# Reading an antibody interface with a DUF3303 protein

The target is a DUF3303 domain-containing protein from a Marinimicrobia bacterium: MLFHITHTHSYQTCHGHDEAKKAKMVQAMESVDELGIKLIGMYVDPPGHKFYILMEADTMEQIVGFFDPLLELGDADVHPVMDFQAALAVLKKH

The starting binder is an antibody Fv: VH: QVQLQQSGPRLVRPSQTLSLTCAISGDSVTKRAYAWSWIRQSPSRGLEWLGRTWYLSRWHNDYAVSVKSRITVNPDTSRNQFTLQLNSVTPEDTALYYCARLKLSYSHFDIWGQGTLVTVSS VL: QSALTQPASVSGSPGQSITISCTGTSSDPRWYDYLSWYQQHPDKAPKVLLYEANKRPSGVSSRFSGSKSGNTASLTISGLQAEDQADYHCSSKTSDNTFVFGGGTKLTVL

A model of the two together, with the target as the first chain:
Amino acid sequence: MLFHITHTHSYQTCHGHDEAKKAKMVQAMESVDELGIKLIGMYVDPPGHKFYILMEADTMEQIVGFFDPLLELGDADVHPVMDFQAALAVLKKH
Amino acid sequence: QVQLQQSGPRLVRPSQTLSLTCAISGDSVTKRAYAWSWIRQSPSRGLEWLGRTWYLSRWHNDYAVSVKSRITVNPDTSRNQFTLQLNSVTPEDTALYYCARLKLSYSHFDIWGQGTLVTVSS
Amino acid sequence: QSALTQPASVSGSPGQSITISCTGTSSDPRWYDYLSWYQQHPDKAPKVLLYEANKRPSGVSSRFSGSKSGNTASLTISGLQAEDQADYHCSSKTSDNTFVFGGGTKLTVL
């Protein structure tokens, strides 16, 4: 299952901790393999204090495990998504 | 070095339960990055994935639709192994059975057992 | 099964390059992003050659490469050797977290 995630840095935690937050996100990215998650892409918007993450997992529990150690750093919006061509293929059947 | 060693009976009668065991050495059945799978091979159907068990916070199971009503894959953490149980077998269940380790993040079977030929006949 | 289609057999001479195709009819056009290739010698278990269509695990020769075009993934074996004579299987993950295999391709080295 494909997940699109936006992780937004809390403005309460941005002061003096941007380096620590980036290091923690890098560490989390390096641990996706242990959770059985396929990381497709991870992109940063430094002016907007956001990470845009695309990943594949078999269960929501894998996604929760990825973000659990990051809860103090900000909020994650998690959306199950489809590849656009895959979505078109489903629509063509009807 | 991770190895998978299979054991179990080679002959099963129709309507009985097929039971196979896969012992793991060099790794743990609870290792988070992996799933533990059963795959069979026959001349008529080729390679056929049957199901898996894997651990993340709890045990997860996934089964092929074709066998979902008859299959159970169980871990045994104390013996570091996992088992296949296939109920109500018919001669169409005659196959070479493999256990295999699945790398979850990249969805490929990177380590395989030696295979066990199981014949279902009266 | 997702109808992964492989040719039944291919052949080549030592030193040549050969290609084995795996054609999907899956409604998910990312099916080849889940694609893996296995080599199986007679009386042996399969061995993974490629995953994600074109990535090689450690220890797999660079003579094995993968590509994709349209709805077809391809395994290419360059510098064909006698030991490459084997069965080759493609596999992919389905949307319900299950797996399917192609019918297999027998490679004969002439």

The site is largely acidic. Target D33, E34 and L35 lie in a helix, followed by loop residues G36 and I37 and strand residue K38. A second stretch runs from E56 in a strand, through D58 and T59 in a loop, to helical E61 and Q62. A third includes D83, Q85 and A86.

HC and LC mark the binder's heavy and light chains, and residues without a chain label belong to the target. Numbering is sequential along each chain and follows no antibody scheme. All complexes here are models, and their binding outcomes are predicted rather than measured. Each variant is made from the incumbent, the best design so far, and compared with it.

## CDR-H2 and the first loop of each chain

Problem: What does HC S57T do in CDR-H2?

Solution: It scores about level with the starting design, which remains the incumbent. The serine has no steady target contact, whereas threonine hydrogen-bonds to E61. An extra hydrogen bond need not help, perhaps because its partners give up bonds to water.

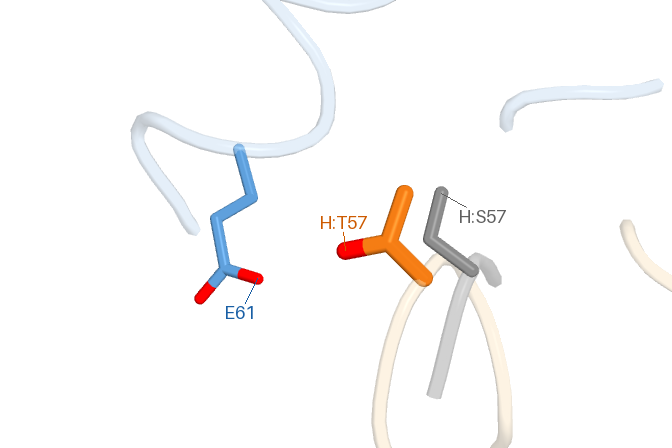
HC S57T beside target E61, with the old side chain in gray, the new one in orange and the target in blue. Each close-up shows one of several predicted models, with close polar atoms joined by dashes; the description keeps to bonds found in a majority of the models.

Problem: How does HC R52I, in the same loop, fare?

Solution: The variant is predicted to bind worse and is dropped. The arginine forms a salt bridge with D58, which isoleucine cannot supply. Losing that charge pair is the likely cause, though the new side chain cannot be placed reliably.

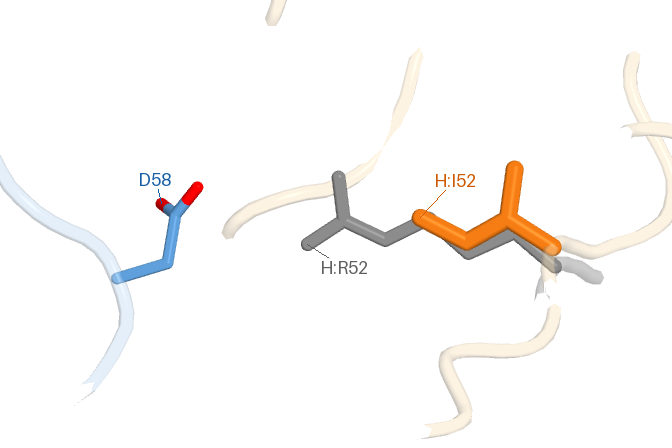
HC R52I with target D58.

Problem: What follows from LC P29A in CDR-L1?

Solution: Predicted binding is about the same, so proline stays. Proline rests against Q85, while alanine only grazes D83, suggesting that this packing contributes little.

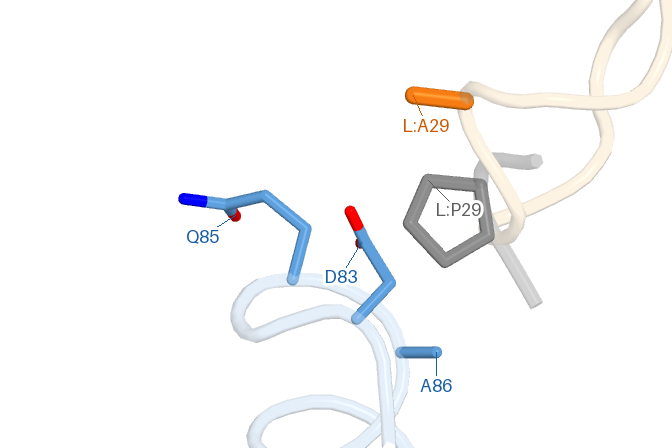
LC P29A with target D83, Q85 and A86.

Problem: How does HC R32K in CDR-H1 compare?

Solution: It roughly ties with the incumbent and is not kept. Arginine brushes E34 and L35, and lysine packs against E34. The positive charge is preserved, and the shift in contact appears unimportant.

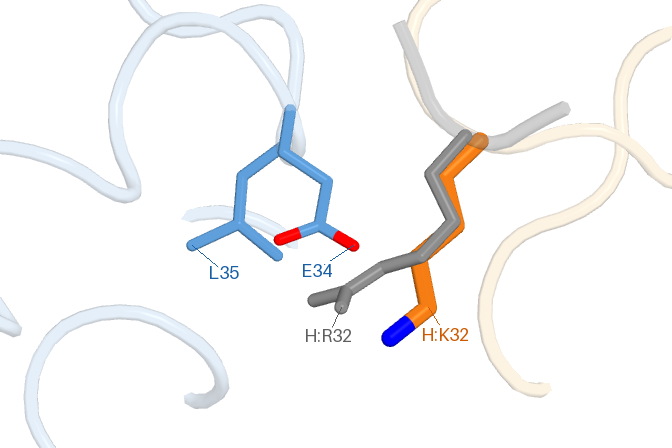
HC R32K with target E34 and L35.

Problem: What is the effect of HC L56I in CDR-H2?

Solution: It is predicted to stabilize the complex, and this variant becomes the incumbent. Both side chains lie against E61 and Q62, and elsewhere HC S105 loses its hydrogen bond to D33. Isoleucine branches nearer the backbone and may fit this helix surface better, but the contacts alone do not explain the gain.

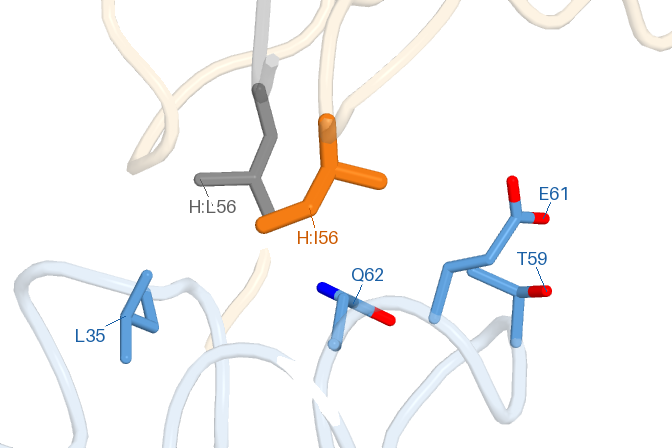
HC L56I with target L35, T59, E61 and Q62.

Problem: What happens with HC A33Y + HC I56E?

Solution: The pair scores far below the incumbent and is discarded. HC A33 sits against E34 and shares a backbone-to-backbone hydrogen bond with it, while HC I56 meets E61 and Q62. Neither replacement has a dependable modeled position. Tyrosine may crowd the close backbone approach and glutamate may repel E61, but their effects cannot be separated.

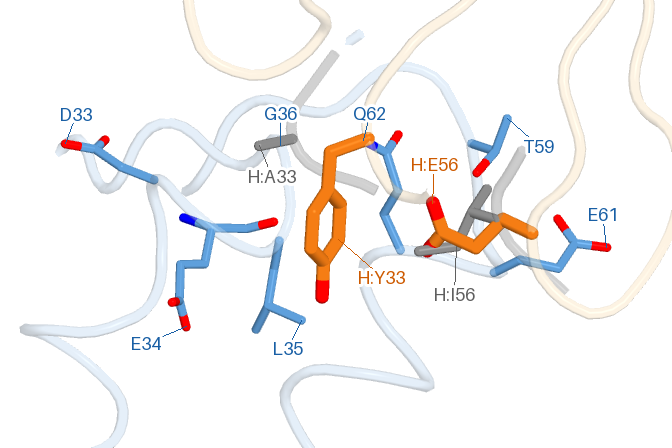
HC A33Y + HC I56E with target residues including E34, E61 and Q62.

Problem: Where does HC R52H + LC D28N rank?

Solution: It is predicted to bind far worse, and the incumbent stands. Beforehand, HC R52 pairs with D58, and LC D28 touches A86 near the like-charged D83. The placement of both new residues is uncertain. Histidine is shorter than arginine and mostly neutral, so a lost salt bridge would fit the HC R52I result, although the LC substitution may contribute.

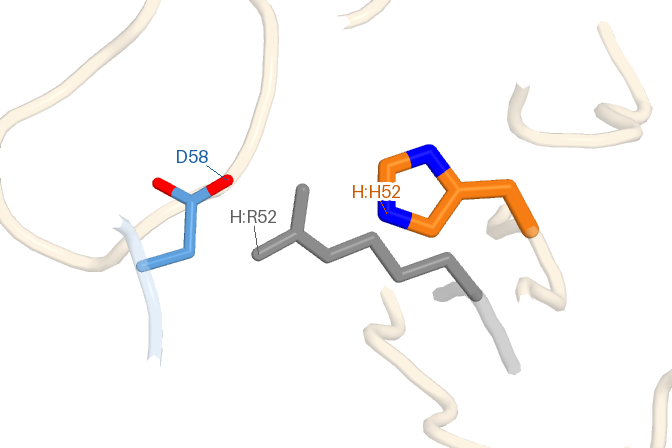
HC R52H with target D58.

Problem: How does the complex respond to HC R32Y + LC P29E?

Solution: Together they are predicted to destabilize it, and neither is kept. Tyrosine contacts L35 just as arginine does. The incumbent's LC P29 lies against D83, Q85 and A86, whereas glutamate finds no lasting contact. Both substitutions make the binder more negative against an acidic site, so either could be responsible.

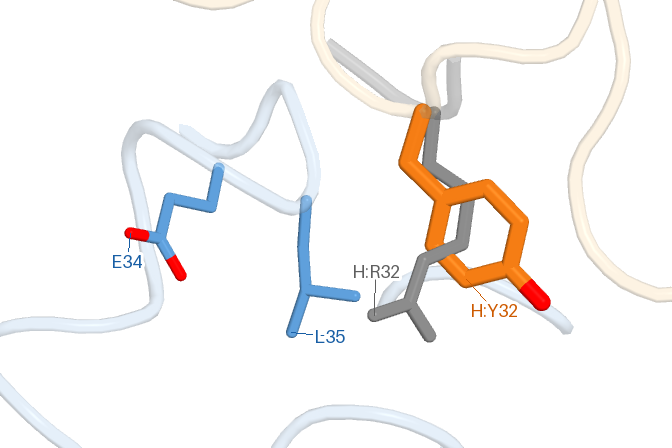
HC R32Y with target E34 and L35.

Problem: What does LC P29V do by itself?

Solution: Predicted binding is essentially unchanged, and proline is retained. Of proline's contacts with D83, Q85 and A86, valine keeps the one with Q85. The others appear dispensable.

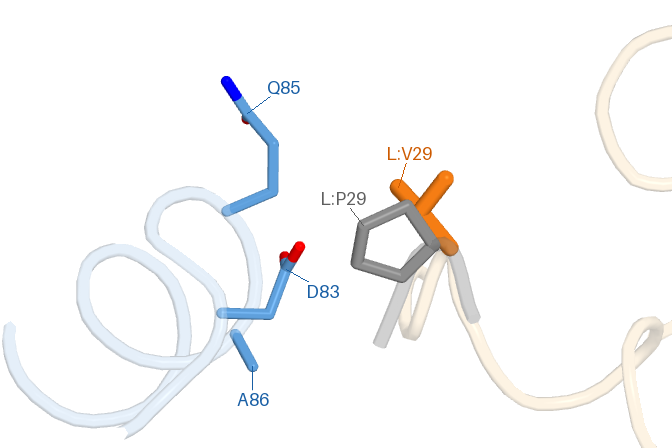
LC P29V with target D83, Q85 and A86.

Problem: How does LC P29A fare now that HC I56 is present?

Solution: It again scores alongside the incumbent, which stays. Alanine reaches Q85 but gives up D83 and A86, as valine does. A small nonpolar residue seems sufficient here, with or without proline's ring.

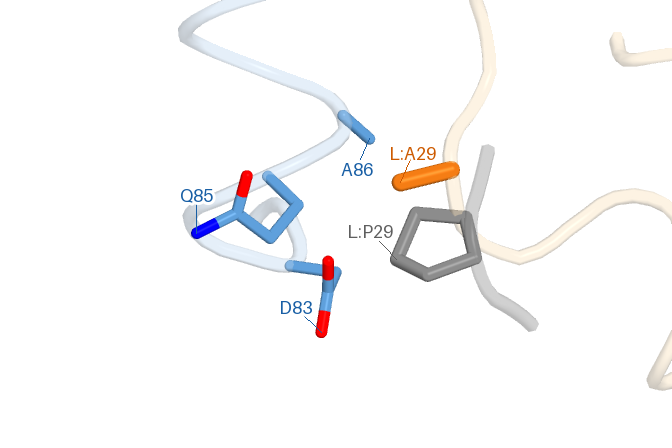
LC P29A with target D83, Q85 and A86.

## CDR-H3 and the contacts at target E56 and E61

Problem: What comes of HC Y106R in CDR-H3?

Solution: The variant is predicted to bind better and takes over as incumbent. Tyrosine packs against K38, and arginine puts a positive charge near that same lysine, which by itself does not account for an improvement. Attraction to the wider acidic surface, including D33, may outweigh the local repulsion.

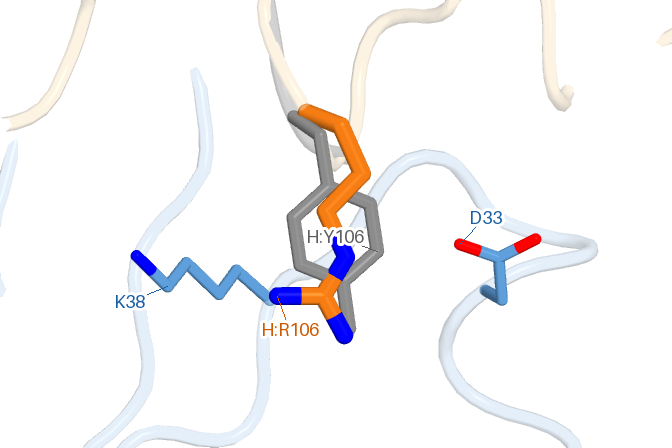
HC Y106R with target D33 and K38.

Problem: What does the neighboring substitution HC S105T do?

Solution: It is predicted to destabilize the complex greatly, so serine stays. In this incumbent, serine hydrogen-bonds to D33 and nestles against D33, G36 and I37. Threonine bonds to the D33 backbone and packs only against G36. Elsewhere, HC R32 gains a salt bridge with E34 and HC S57 meets E61, while HC R106 leaves K38 and LC P29 loses A86. The extra methyl group may be too much for a snug site, shifting the interface in ways the new contacts do not repay.

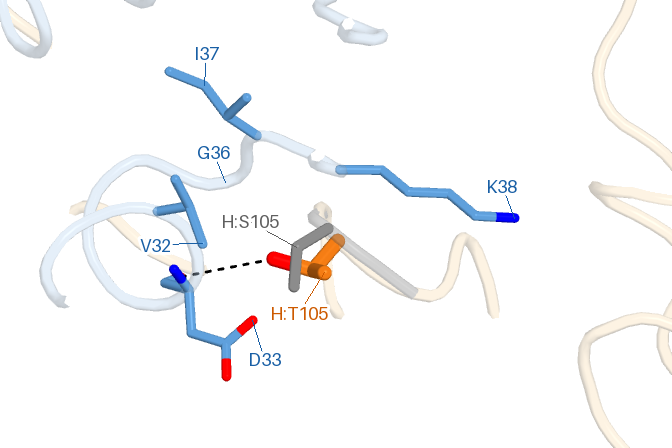
HC S105T with target V32, D33, G36, I37 and K38.

Problem: How does LC Y34D in CDR-L1 compare?

Solution: It scores about the same and is not carried forward. Tyrosine lies against E56 and hydrogen-bonds to it, whereas aspartate brings a like charge close. Meanwhile HC S57 gains contact with E61, and HC R106 moves away from K38. These shifts might offset an apparently unfavorable exchange, but the contacts give no clear explanation.

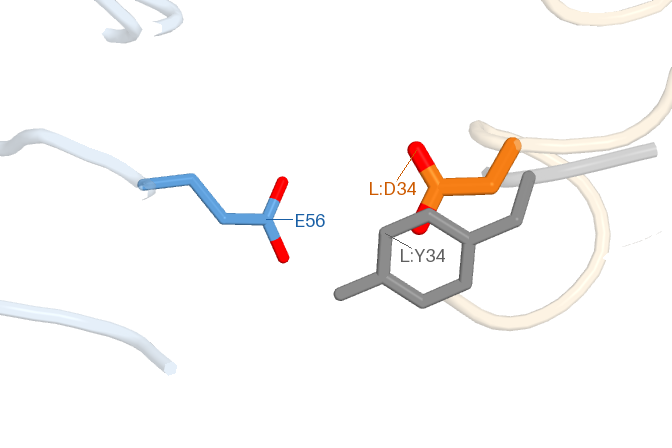
LC Y34D with target E56.

Problem: What is the result of HC R58N + HC S105W?

Solution: This variant scores far below the incumbent and is set aside. HC R58 forms a salt bridge with E61, and HC S105 fits against D33, G36 and I37. The model leaves both replacements poorly defined. Asparagine removes a charge pair, and tryptophan probably overfills a position where even threonine does badly, but neither effect is isolated.

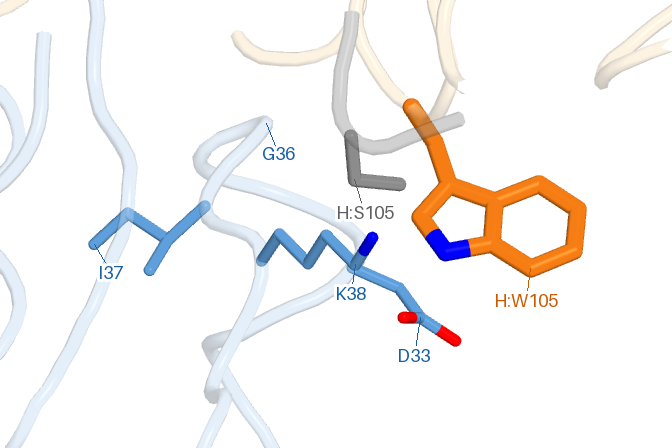
HC S105W with target D33, G36, I37 and K38.

## Around target L35, G36 and the E56 to Q62 stretch

Problem: What happens with HC L104H in CDR-H3?

Solution: It is predicted to bind worse, and leucine remains. Both residues cover G36. HC S105 loses its packing against D33, although HC R32 gains a salt bridge with E34 and HC S57 touches E61. Glycine leaves the target backbone exposed, and leucine may fit over it better than a polar ring does.

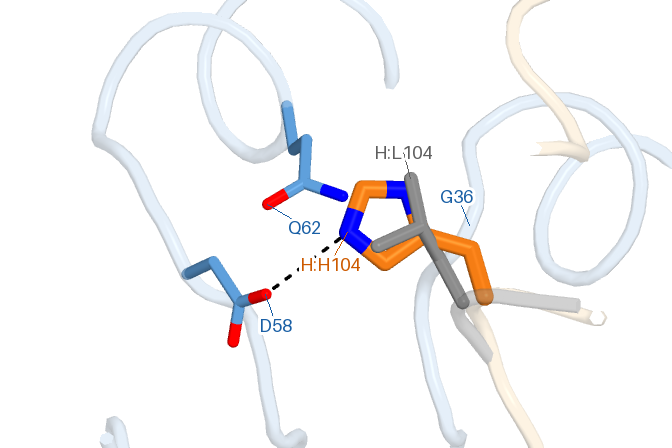
HC L104H with target G36, D58 and Q62.

Problem: Where does HC R32M + HC L104T rank?

Solution: It scores below the incumbent and is dropped. Methionine keeps the L35 contact, threonine keeps the G36 contact, and HC I56 now also reaches L35, so the contacts show no obvious loss. A preference for leucine at HC 104 would agree with the previous variant, but removing the charge at HC 32 could also matter.

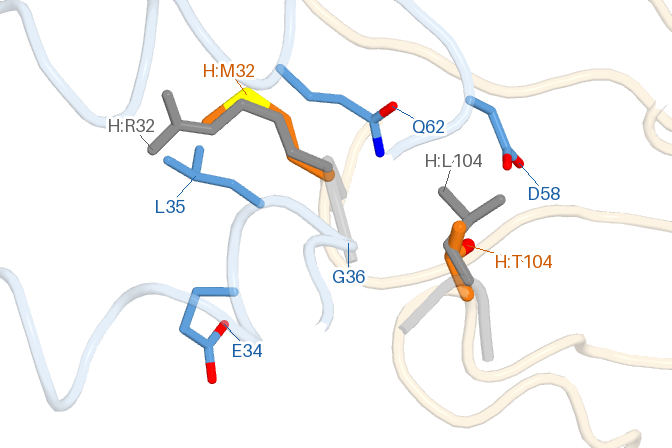
HC R32M + HC L104T with target E34, L35, G36, D58 and Q62.

Problem: What does HC R32K do in the present incumbent?

Solution: It makes no appreciable difference to predicted binding, so arginine stays. Both side chains rest on L35. As before, the two long, positive residues appear interchangeable.

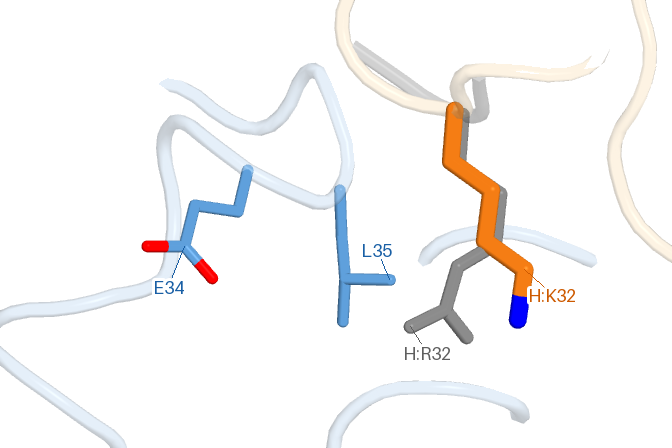
HC R32K with target E34 and L35.

Problem: How does HC I56V + LC Y34H fare?

Solution: The pair scores above the incumbent and replaces it. Valine keeps the packing against E61 and Q62, and histidine keeps both the packing and the hydrogen bond with E56. Smaller side chains may make the same contacts more comfortably, but this is an inference, and neither substitution can be credited alone.

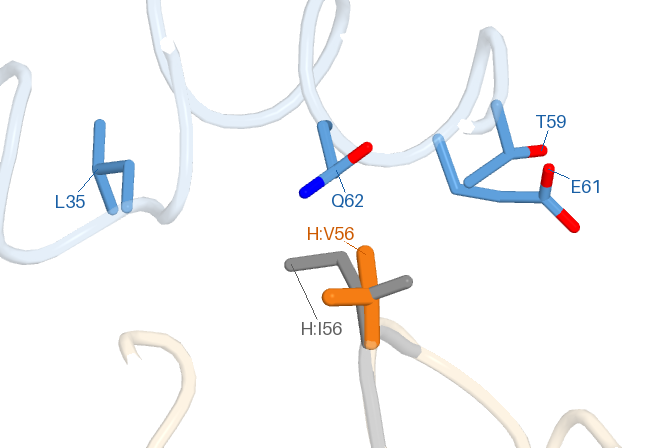
HC I56V with target L35, T59, E61 and Q62.

## The whole interface

The best design of the series is: VH: QVQLQQSGPRLVRPSQTLSLTCAISGDSVTKRAYAWSWIRQSPSRGLEWLGRTWYVSRWHNDYAVSVKSRITVNPDTSRNQFTLQLNSVTPEDTALYYCARLKLSRSHFDIWGQGTLVTVSS VL: QSALTQPASVSGSPGQSITISCTGTSSDPRWYDHLSWYQQHPDKAPKVLLYEANKRPSGVSSRFSGSKSGNTASLTISGLQAEDQADYHCSSKTSDNTFVFGGGTKLTVL

It differs from the start by HC L56V + HC Y106R + LC Y34H and is predicted to bind far better, with moderate confidence in the modeled interface. Here HC R106, still near K38, forms a salt bridge with D33, the partner of HC K103 in the starting design.

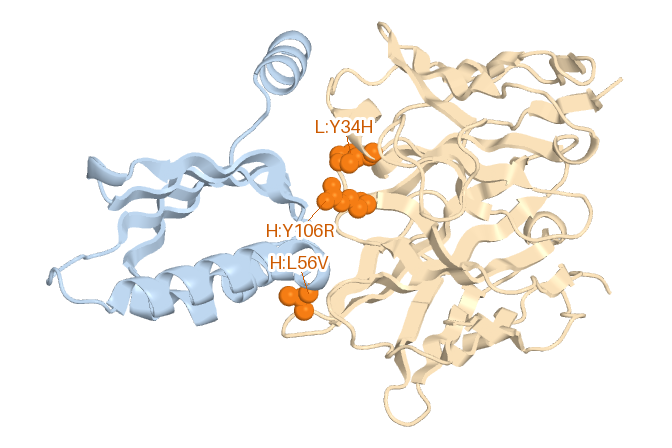
The final complex, with the target in pale blue, the binder in pale orange and side chains that differ from the start as orange spheres.

## What this target wants from a binder

The predictions favor positive side chains facing the target's acids. HC R52 with D58 has the most direct support. HC R106 pairs with D33, HC R58 with E61, LC R30 with E56 and LC K93 with D58, while LC E52 supplies the opposite charge for K38. Those LC pairings are modeled but never varied, as are the contacts of HC W54, HC H60 and LC N97 around D58 and T59.

Shape appears to matter most from D33 to I37. The favored arrangement has a small serine at HC 105, a nonpolar leucine at HC 104 and alanine at HC 33, whose backbone bonds to E34. Against E61 and Q62, the predictions prefer a beta-branched nonpolar residue at HC 56: isoleucine, or valine together with histidine at LC 34. There is more freedom at HC 32 (arginine or lysine), HC 57 (serine or threonine) and LC 29 (proline, alanine or valine).

The predictions argue against removing the charge at HC 52, enlarging HC 105 or putting a polar residue at HC 104. With less certainty, because the substitutions come in pairs, they also disfavor bulk at HC 33, glutamate at HC 56 or LC 29, and loss of positive charge at HC 32 or HC 58.